Designing a minibinder against ArsD

The surface this binder covers on ArsD, an arsenite efflux metallochaperone from Bacillaceae, is a patch of helices and adjoining loops. It offers hydrophobic side chains to lean against, exposed backbone for hydrogen bonds, and several acidic residues. The binder is a helical miniprotein of 82 residues. Every structure and binding verdict here is a computed prediction, not a measurement.

Target sequence: MATIEIFDPALCCATGVCGPSVDPELTRIATAIFLLEKRGIDIKRYNLANDAQFFVNEIKVQQLLEEKGIDVLPVVLVNKEVKKLGDYPTNDELEQWTGIPKMDLDKKEEKSKGISLL

Starting binder: GDEEEIEQIIPFIYLLAAMARKNPEILRLVERLLRRVKKGSVSAREAVKGAEKILRKVKKRGKKSKPIIKFLEFFIKRFKRQ

Structure prediction before any mutation:
Amino acid sequence: MATIEIFDPALCCATGVCGPSVDPELTRIATAIFLLEKRGIDIKRYNLANDAQFFVNEIKVQQLLEEKGIDVLPVVLVNKEVKKLGDYPTNDELEQWTGIPKMDLDKKEEKSKGISLL
Amino acid sequence: GDEEEIEQIIPFIYLLAAMARKNPEILRLVERLLRRVKKGSVSAREAVKGAEKILRKVKKRGKKSKPIIKFLEFFIKRFKRQ
């Protein structure tokens, strides 16, 4: 089981609902994180707006900010190693790192009876 | 309160100093702000105004300071109360 840390630039809430629009990528990653947490995966999201001390305390992230600026975020660490820069992990990457099937990370599946798939 | 907000501001100033490491004029301004904040001699509002002063000076230096400008704008927006 991997420990995943996502260093996130977002100023708004983690759900991706920020002002007049919804960012689907923020919604996707928030859903994936929630579902991973429910399965006991050690995954954490640090928001620069509220969690800046974690950015200071993680030298790899601090050095990336120094070199590339805030646009280097999101930064993804897996077991304290930098695995991704500039984007959130995909559900494929999360499956690769955690072993949780990517199909289990998407709540688009209907919760009611009578699900119809083609 | 103000003390809690100052504790949240200090990490931002450390990050700003790291980003300004290769810009001695800006770094000196950031280190001055950091010293004042760590001594407890400025309020959170005063710390944000210090960041605004740094932003104005960085903007006068042109577009090659864009990463620092973006970070300063993020910092100021985070702590400016209206």

At the start, the binder's first helix lays Pro11, Phe12, Tyr14, Leu15, Ala18 and Met19 along the target between Leu48 and Glu66, and the binder's Arg21 reaches from a loop to form a salt bridge with that glutamate. The fourth helix contributes Lys70, Phe74 and Arg78. Each mutant carries script-chosen changes to the incumbent, the best binder so far, and is compared with it.

1. Where does F74L with R78E belong: stronger binder, weaker binder, or no change? Result: A much weaker binder is predicted. The binder's Phe74 rests against target Leu11, Leu48, Ala49 and Ile70, while its Arg78 hydrogen-bonds to target Asn50 and the Ala49 backbone. The mutant has no reliable placement. Leucine covers less surface and glutamate cannot donate those bonds, so either change could be responsible.

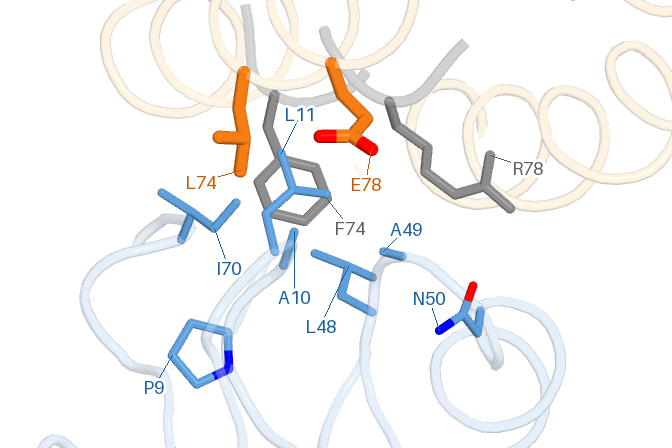
F74L and R78E near target Leu11, Ala49, Asn50 and Ile70, with old side chains gray, new ones orange and target residues blue. Each close-up shows one of several predicted models, with close polar atoms joined by dashes; a bond that most other predictions lack is treated as absent in the text.

2. Would M19H with F71L make a stronger or a weaker candidate? Result: Far weaker, the prediction suggests. Met19, on the binder's first helix, lies against target Leu65 and Glu66, and Phe71, on its fourth, grazes target Leu48 and Ile70. No convincing complex emerges, perhaps because a rigid, polar histidine is a poor substitute for flexible, oily methionine.

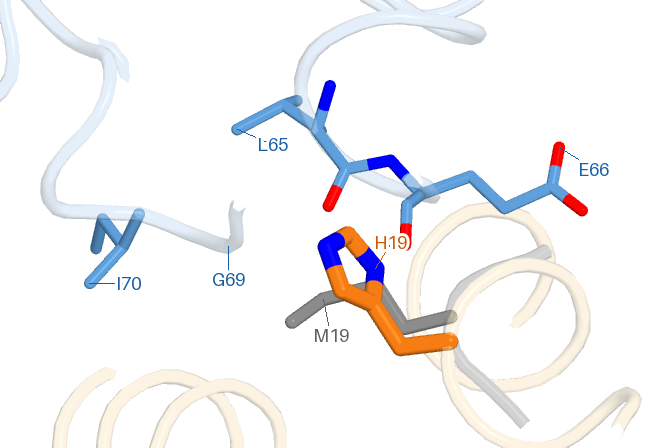
M19H, overlaid on the earlier pose, near target Leu65, Glu66 and Ile70.

3. Does the mutant with L15Y and F74L bind less or more avidly than the incumbent? Result: Much less avidly, as modelled. The binder's Leu15 sits against target Phe55 and Val56, where tyrosine may be too bulky. The binder also gives up its ring at 74, however, and without a dependable pose the two effects remain tangled.

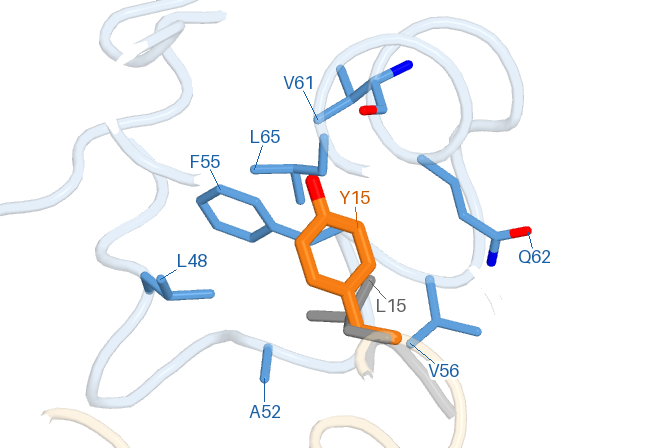
L15Y, overlaid on the earlier pose, among target Phe55, Val56 and Leu65.

4. Are V30A and K57Q likely to strengthen binding? Result: Yes, a gain is predicted. These positions lie on the binder's second and third helices, and neither keeps up any contact with the target before or after. The contacts do not explain the improvement. Both changes pass into the new incumbent.

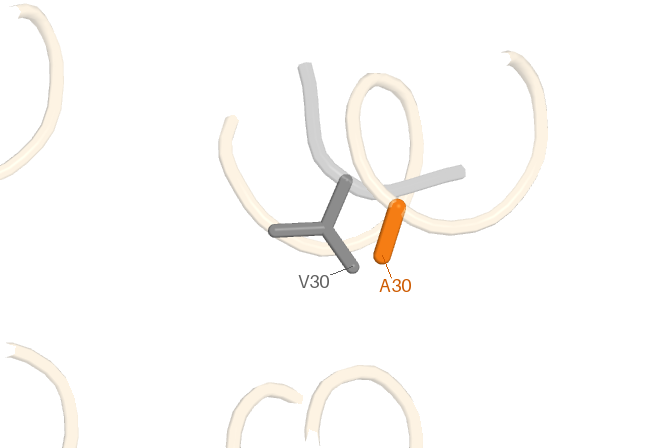
V30A, with no target residue close enough to draw.

5. Should we expect F12Y with A18G to leave binding intact, or alter it? Result: Expect it to become much worse. The binder's Phe12 nestles against target Leu48, Ala49 and Ala52, while its Ala18 only brushes target Gln62 and Glu66. The mutant's position is uncertain. The added hydroxyl may lack room, and glycine may loosen the first helix.

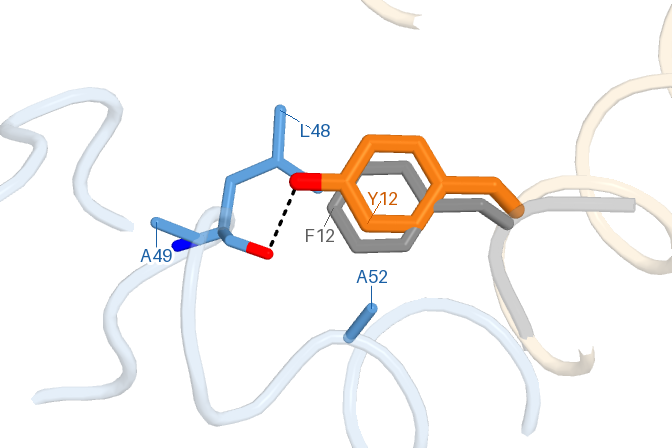
F12Y beside target Leu48, Ala49 and Ala52.

6. Do A18K and F74Y give a stronger binder, a weaker one, or no change? Result: A stronger binder is predicted. The binder's Lys18 settles against target Gln62 and Glu66, which alanine hardly reaches. Its Tyr74 keeps the old ring's contacts, adds target Pro9, and hydrogen-bonds to the backbone of Pro9 and Ala49, although binder Phe12 loses touch with Ala49. Positive charge near a glutamate and a hydroxyl with bonding partners could each help. Both changes are carried forward.

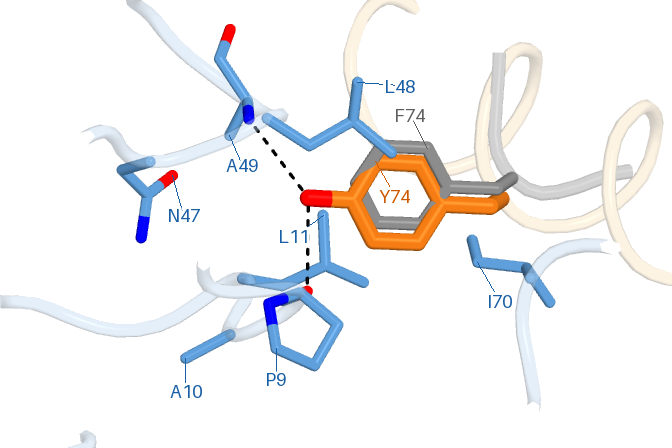
F74Y among target Pro9, Leu11, Leu48, Ala49 and Ile70.

7. Is the mutant with R21T and K77E a stronger or a weaker candidate? Result: Far weaker, by the computation. In the incumbent, Arg21 pairs with target Glu66, and Lys77 on the fourth helix leans on target Leu11. The mutant cannot be placed with confidence. Threonine cannot form that salt bridge, and both changes make the binder less positive, which may suit this acidic patch poorly.

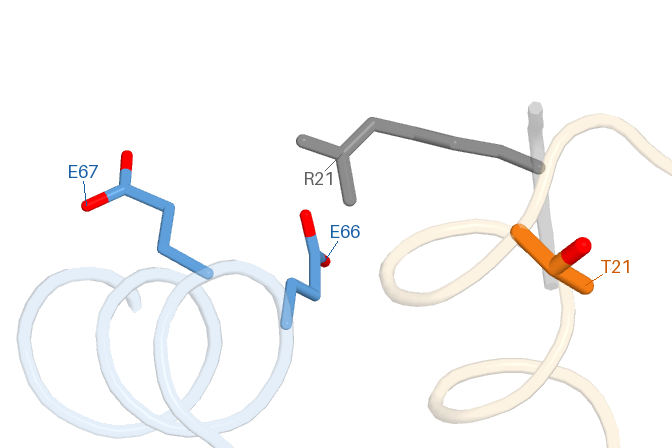
R21T, overlaid on the earlier pose, near target Glu66 and Glu67.

8. With K18Y and Y74N, does the binder hold the target less or more avidly? Result: Much less avidly, in the prediction. These replace the lysine lying along target Gln62 and Glu66 and the tyrosine spanning target Pro9, Leu48 and Ile70. No trustworthy pose results. Asparagine can form hydrogen bonds, but it probably lacks the reach and broad face of the ring.

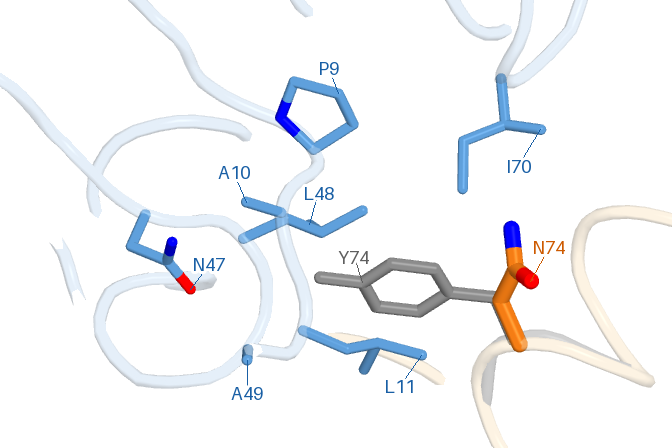
Y74N, overlaid on the earlier pose, near target Pro9, Leu48, Ala49 and Ile70.

9. Is Y14E with P67M likely to strengthen binding? Result: No, predicted binding falls sharply. The binder's Tyr14 covers target Val56, and its Pro67, on the fourth helix, skims target Lys68 and Gly69. The new contacts are unresolved. Glutamate may be unwelcome near an acidic surface, or losing proline may alter the local backbone.

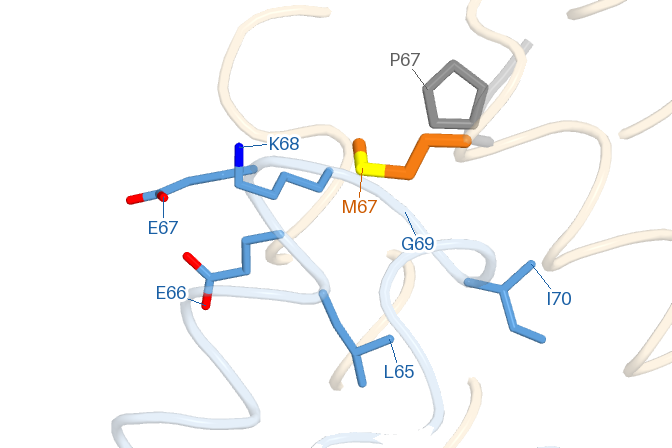
P67M, overlaid on the earlier pose, near target Glu66, Lys68 and Gly69.

10. Will K18L with K77Y leave binding as it is, or shift it? Result: A large shift for the worse is predicted. The binder's Leu18 keeps target Gln62 but trades Glu66 for Val56, while its Tyr77 meets target Leu11 as lysine does. Elsewhere, binder Tyr14 loses Val56, and binder Tyr74 loses its packing against target Pro9 and Ala49. The disturbance seems to spread beyond the changed positions.

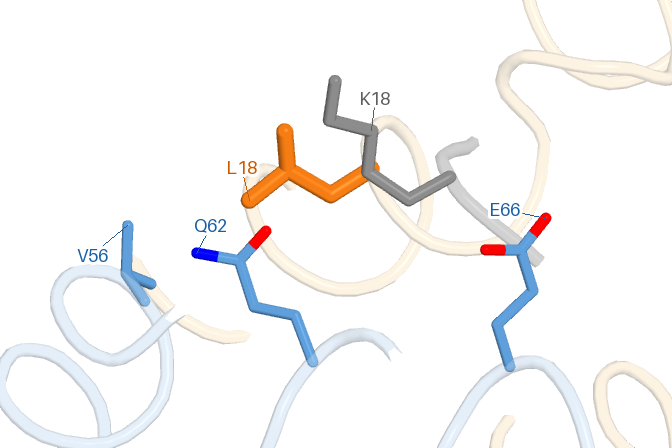
K18L near target Val56, Gln62 and Glu66.

11. Which bin fits F71L with K77R: stronger, weaker, or unchanged? Result: Weaker, by a wide computed margin. Binder position 71 still only brushes target Ile70, and position 77 still rests on target Leu11. Both changes are chemically conservative, and the contacts leave the drop unexplained.

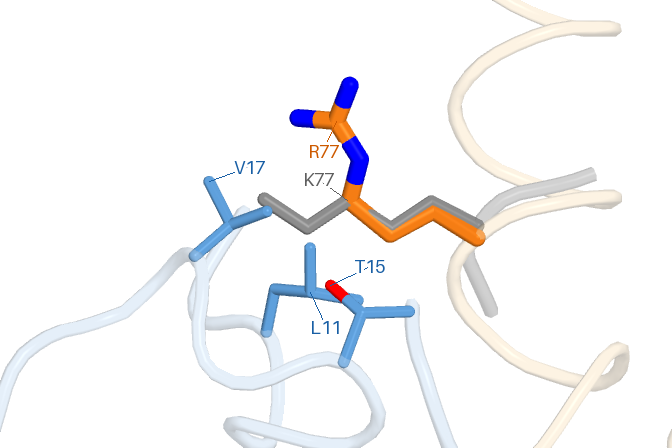
K77R near target Leu11, Thr15 and Val17.

12. Would P11I with K18N be a stronger or a weaker candidate? Result: Much weaker, as modelled. The binder's Pro11 fits against target Ala52 and Gln53, where branched isoleucine might crowd. At binder position 18, asparagine offers target Gln62 and Glu66 neither the length nor the charge of lysine. Both explanations are tentative, since the mutant finds no clear seat.

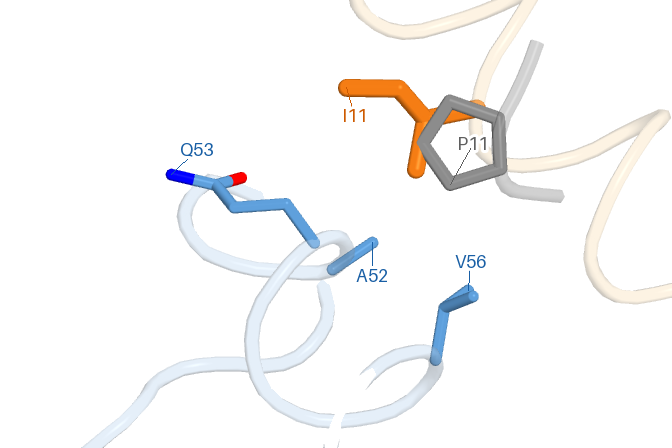
P11I beside target Ala52, Gln53 and Val56.

13. Does F12Y with K18L bind less or more avidly than the incumbent? Result: Far less avidly, according to the prediction. The incumbent sets Phe12 against target Leu48 and Ala52, and its Lys18 against target Gln62 and Glu66, whereas the mutant yields no reliable arrangement. Each change has now fared badly with different partners, which casts suspicion on both without isolating either.

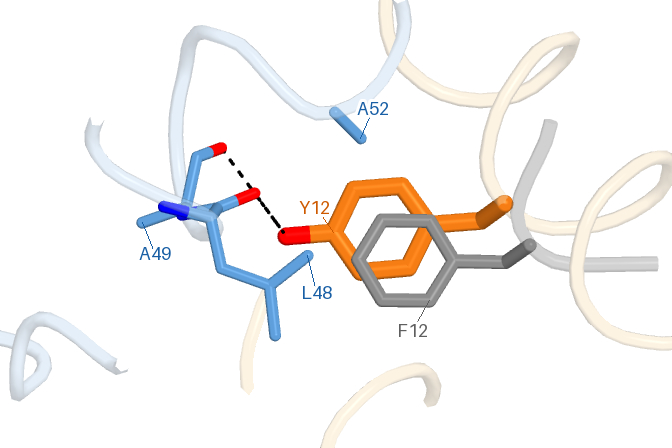
F12Y near target Leu48, Ala49 and Ala52.

14. Should K70M with R78A strengthen binding? Result: No, it is predicted to weaken it greatly. The binder's Met70 touches target Ile70 and Asp71 but forfeits lysine's salt bridge to Asp71. Its Ala78 loses the hydrogen bonds to target Asn50 and the Ala49 backbone. Binder Phe12 regains Ala49, yet the added packing apparently cannot replace those polar links.

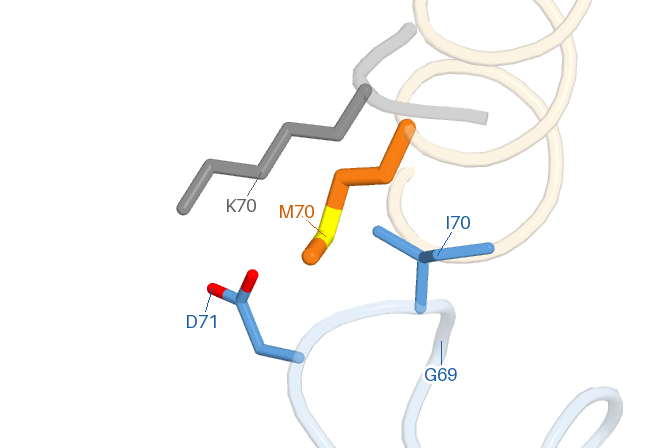
K70M near target Gly69, Ile70 and Asp71.

15. Should we expect P67T with K77F to preserve binding, or alter it? Result: Expect it to become worse. The binder's Thr67 makes firmer contact with target Gly69 than proline does, and its Phe77 keeps the contact with target Leu11. The predicted loss is milder than the earlier ones, and these contacts give no clear reason for it.

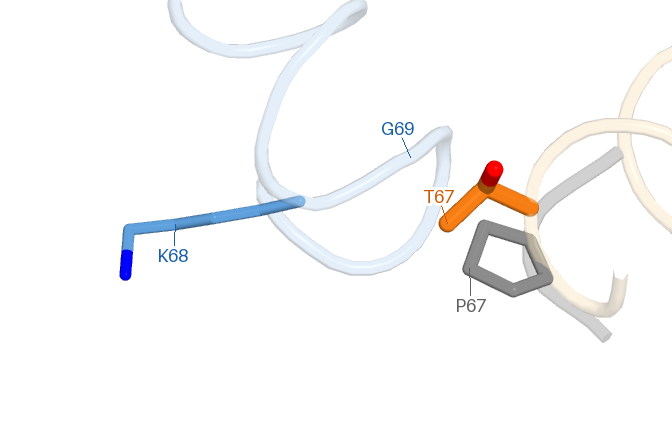
P67T beside target Lys68 and Gly69.

16. Where do P67V and Y74L land: stronger binder, weaker binder, or no change? Result: A much weaker predicted binder, with no settled pose. The incumbent's Pro67 only grazes target Lys68 and Gly69, while its Tyr74 packs broadly and bonds to the backbone of target Pro9 and Ala49. Leucine has neither ring nor hydroxyl, making it the likelier cause.

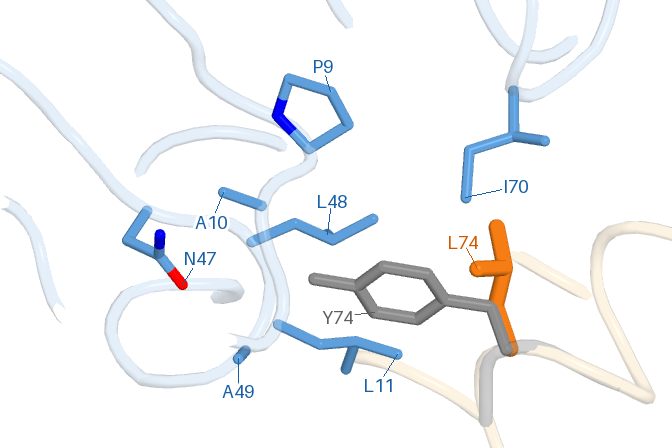
Y74L, overlaid on the earlier pose, near target Pro9, Leu48, Ala49 and Ile70.

17. Do L15A and F71S make a stronger or a weaker candidate? Result: Far weaker, the computation suggests. The binder's Leu15 lies against target Val56 and Leu65, and its Phe71 lightly touches target Ile70. The mutant has no dependable placement. Shrinking both hydrophobic side chains may leave gaps at the interface or within the binder itself.

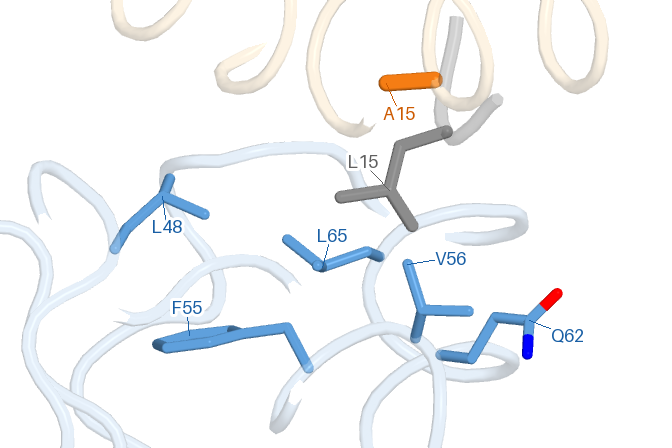
L15A, overlaid on the earlier pose, near target Phe55, Val56 and Leu65.

18. Is binding less or more avid with Q8S and Y74L? Result: Much less avid, as computed. Gln8, on the binder's first helix, scarcely reaches target Asn50, so it has little contact to lose compared with binder Tyr74. Every mutant with leucine at 74 has lacked a convincing pose, which points to the missing ring, though another change always accompanies it.

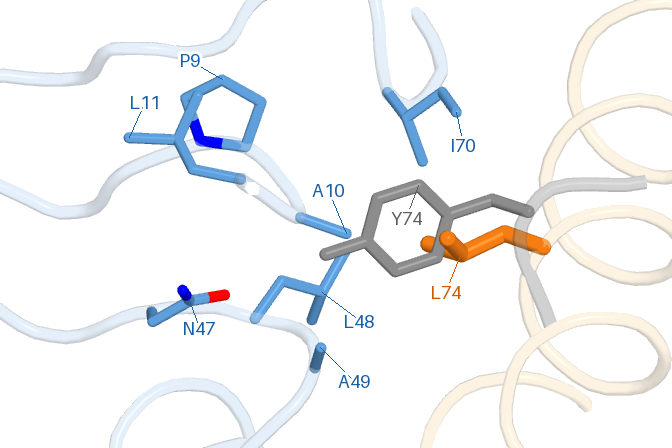
Y74L among target Pro9, Leu11, Leu48, Ala49 and Ile70.

19. Are F12H and Y14K likely to strengthen binding? Result: Yes, stronger binding is predicted. The binder's His12 exchanges packing against target Leu48 for a hydrogen bond to its backbone, and touches Ala49 as well as Ala52. Binder Lys14 keeps the contact with target Val56. The binder's Gln8, Pro67 and Phe71 now rest against target Asn50, Gly69 and Ile70, respectively. Meanwhile its Tyr74 lets go of target Pro9, and its Lys70 loses packing against target Asp71 but keeps the salt bridge. The compact polar ring, the added positive charge or both may help, and both changes are kept.

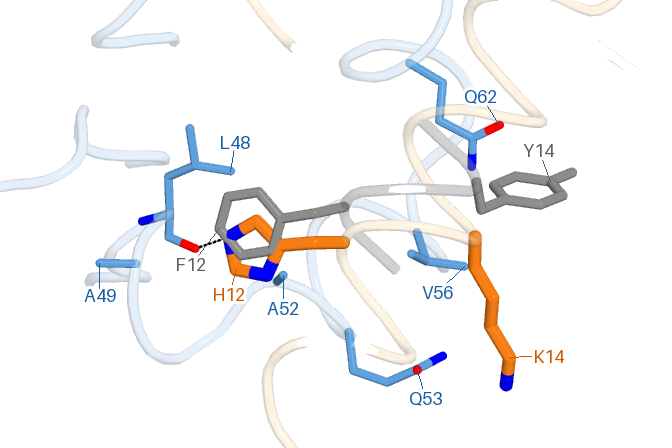
F12H and Y14K near target Leu48, Ala49, Ala52 and Val56.

That mutant is the best design overall, carrying F12H, Y14K, A18K, V30A, K57Q and F74Y. It is predicted to bind far better than the starting design, and its interface is modelled with confidence.

Final binder: GDEEEIEQIIPHIKLLAKMARKNPEILRLAERLLRRVKKGSVSAREAVKGAEKILRQVKKRGKKSKPIIKFLEYFIKRFKRQ

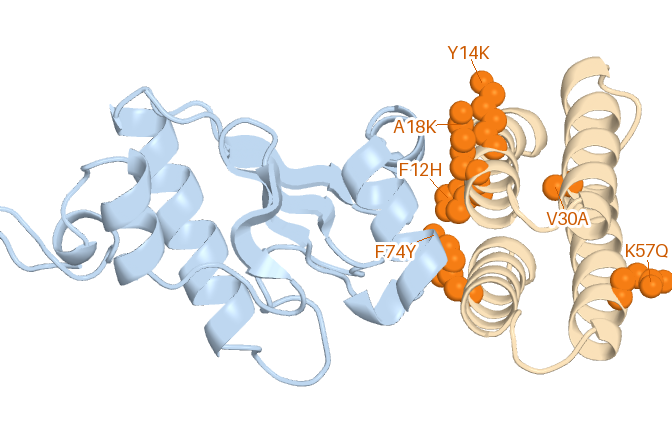
The final complex, with the target pale blue, the binder pale orange and side chains that differ from the start as orange spheres.

So what does ArsD want from a binder? Along the binder's first helix, the predictions favor a hydrophobic center, with Leu15 and Met19 covering target Phe55, Val56 and Leu65, and a compact Pro11 beside target Ala52. At binder position 12 they favor a modest ring, with histidine able to bond to the target's Leu48 backbone. Lysines at binder positions 14 and 18 supply long side chains for packing as well as positive charge.

On the fourth helix, the predictions favor an aromatic ring at 74 against target Leu48 and Ile70. The final tyrosine packs there without clear hydrogen bonds, so the ring looks like the more consistent feature. Around it, they favor keeping the binder's polar anchors: Arg21 for target Glu66, Lys70 for target Asp71, and Arg78 for target Asn50 and the Ala49 backbone.

The predictions disfavor mutants that remove those anchors, introduce glutamate on the binding face, drop the ring at 74, put tyrosine at 12 or resize Leu15. The binder's Phe71 and Lys77 also seem best left alone, despite their modest contacts. Because every mutant pairs two changes, each of these preferences is an inference about a position and not an isolated effect.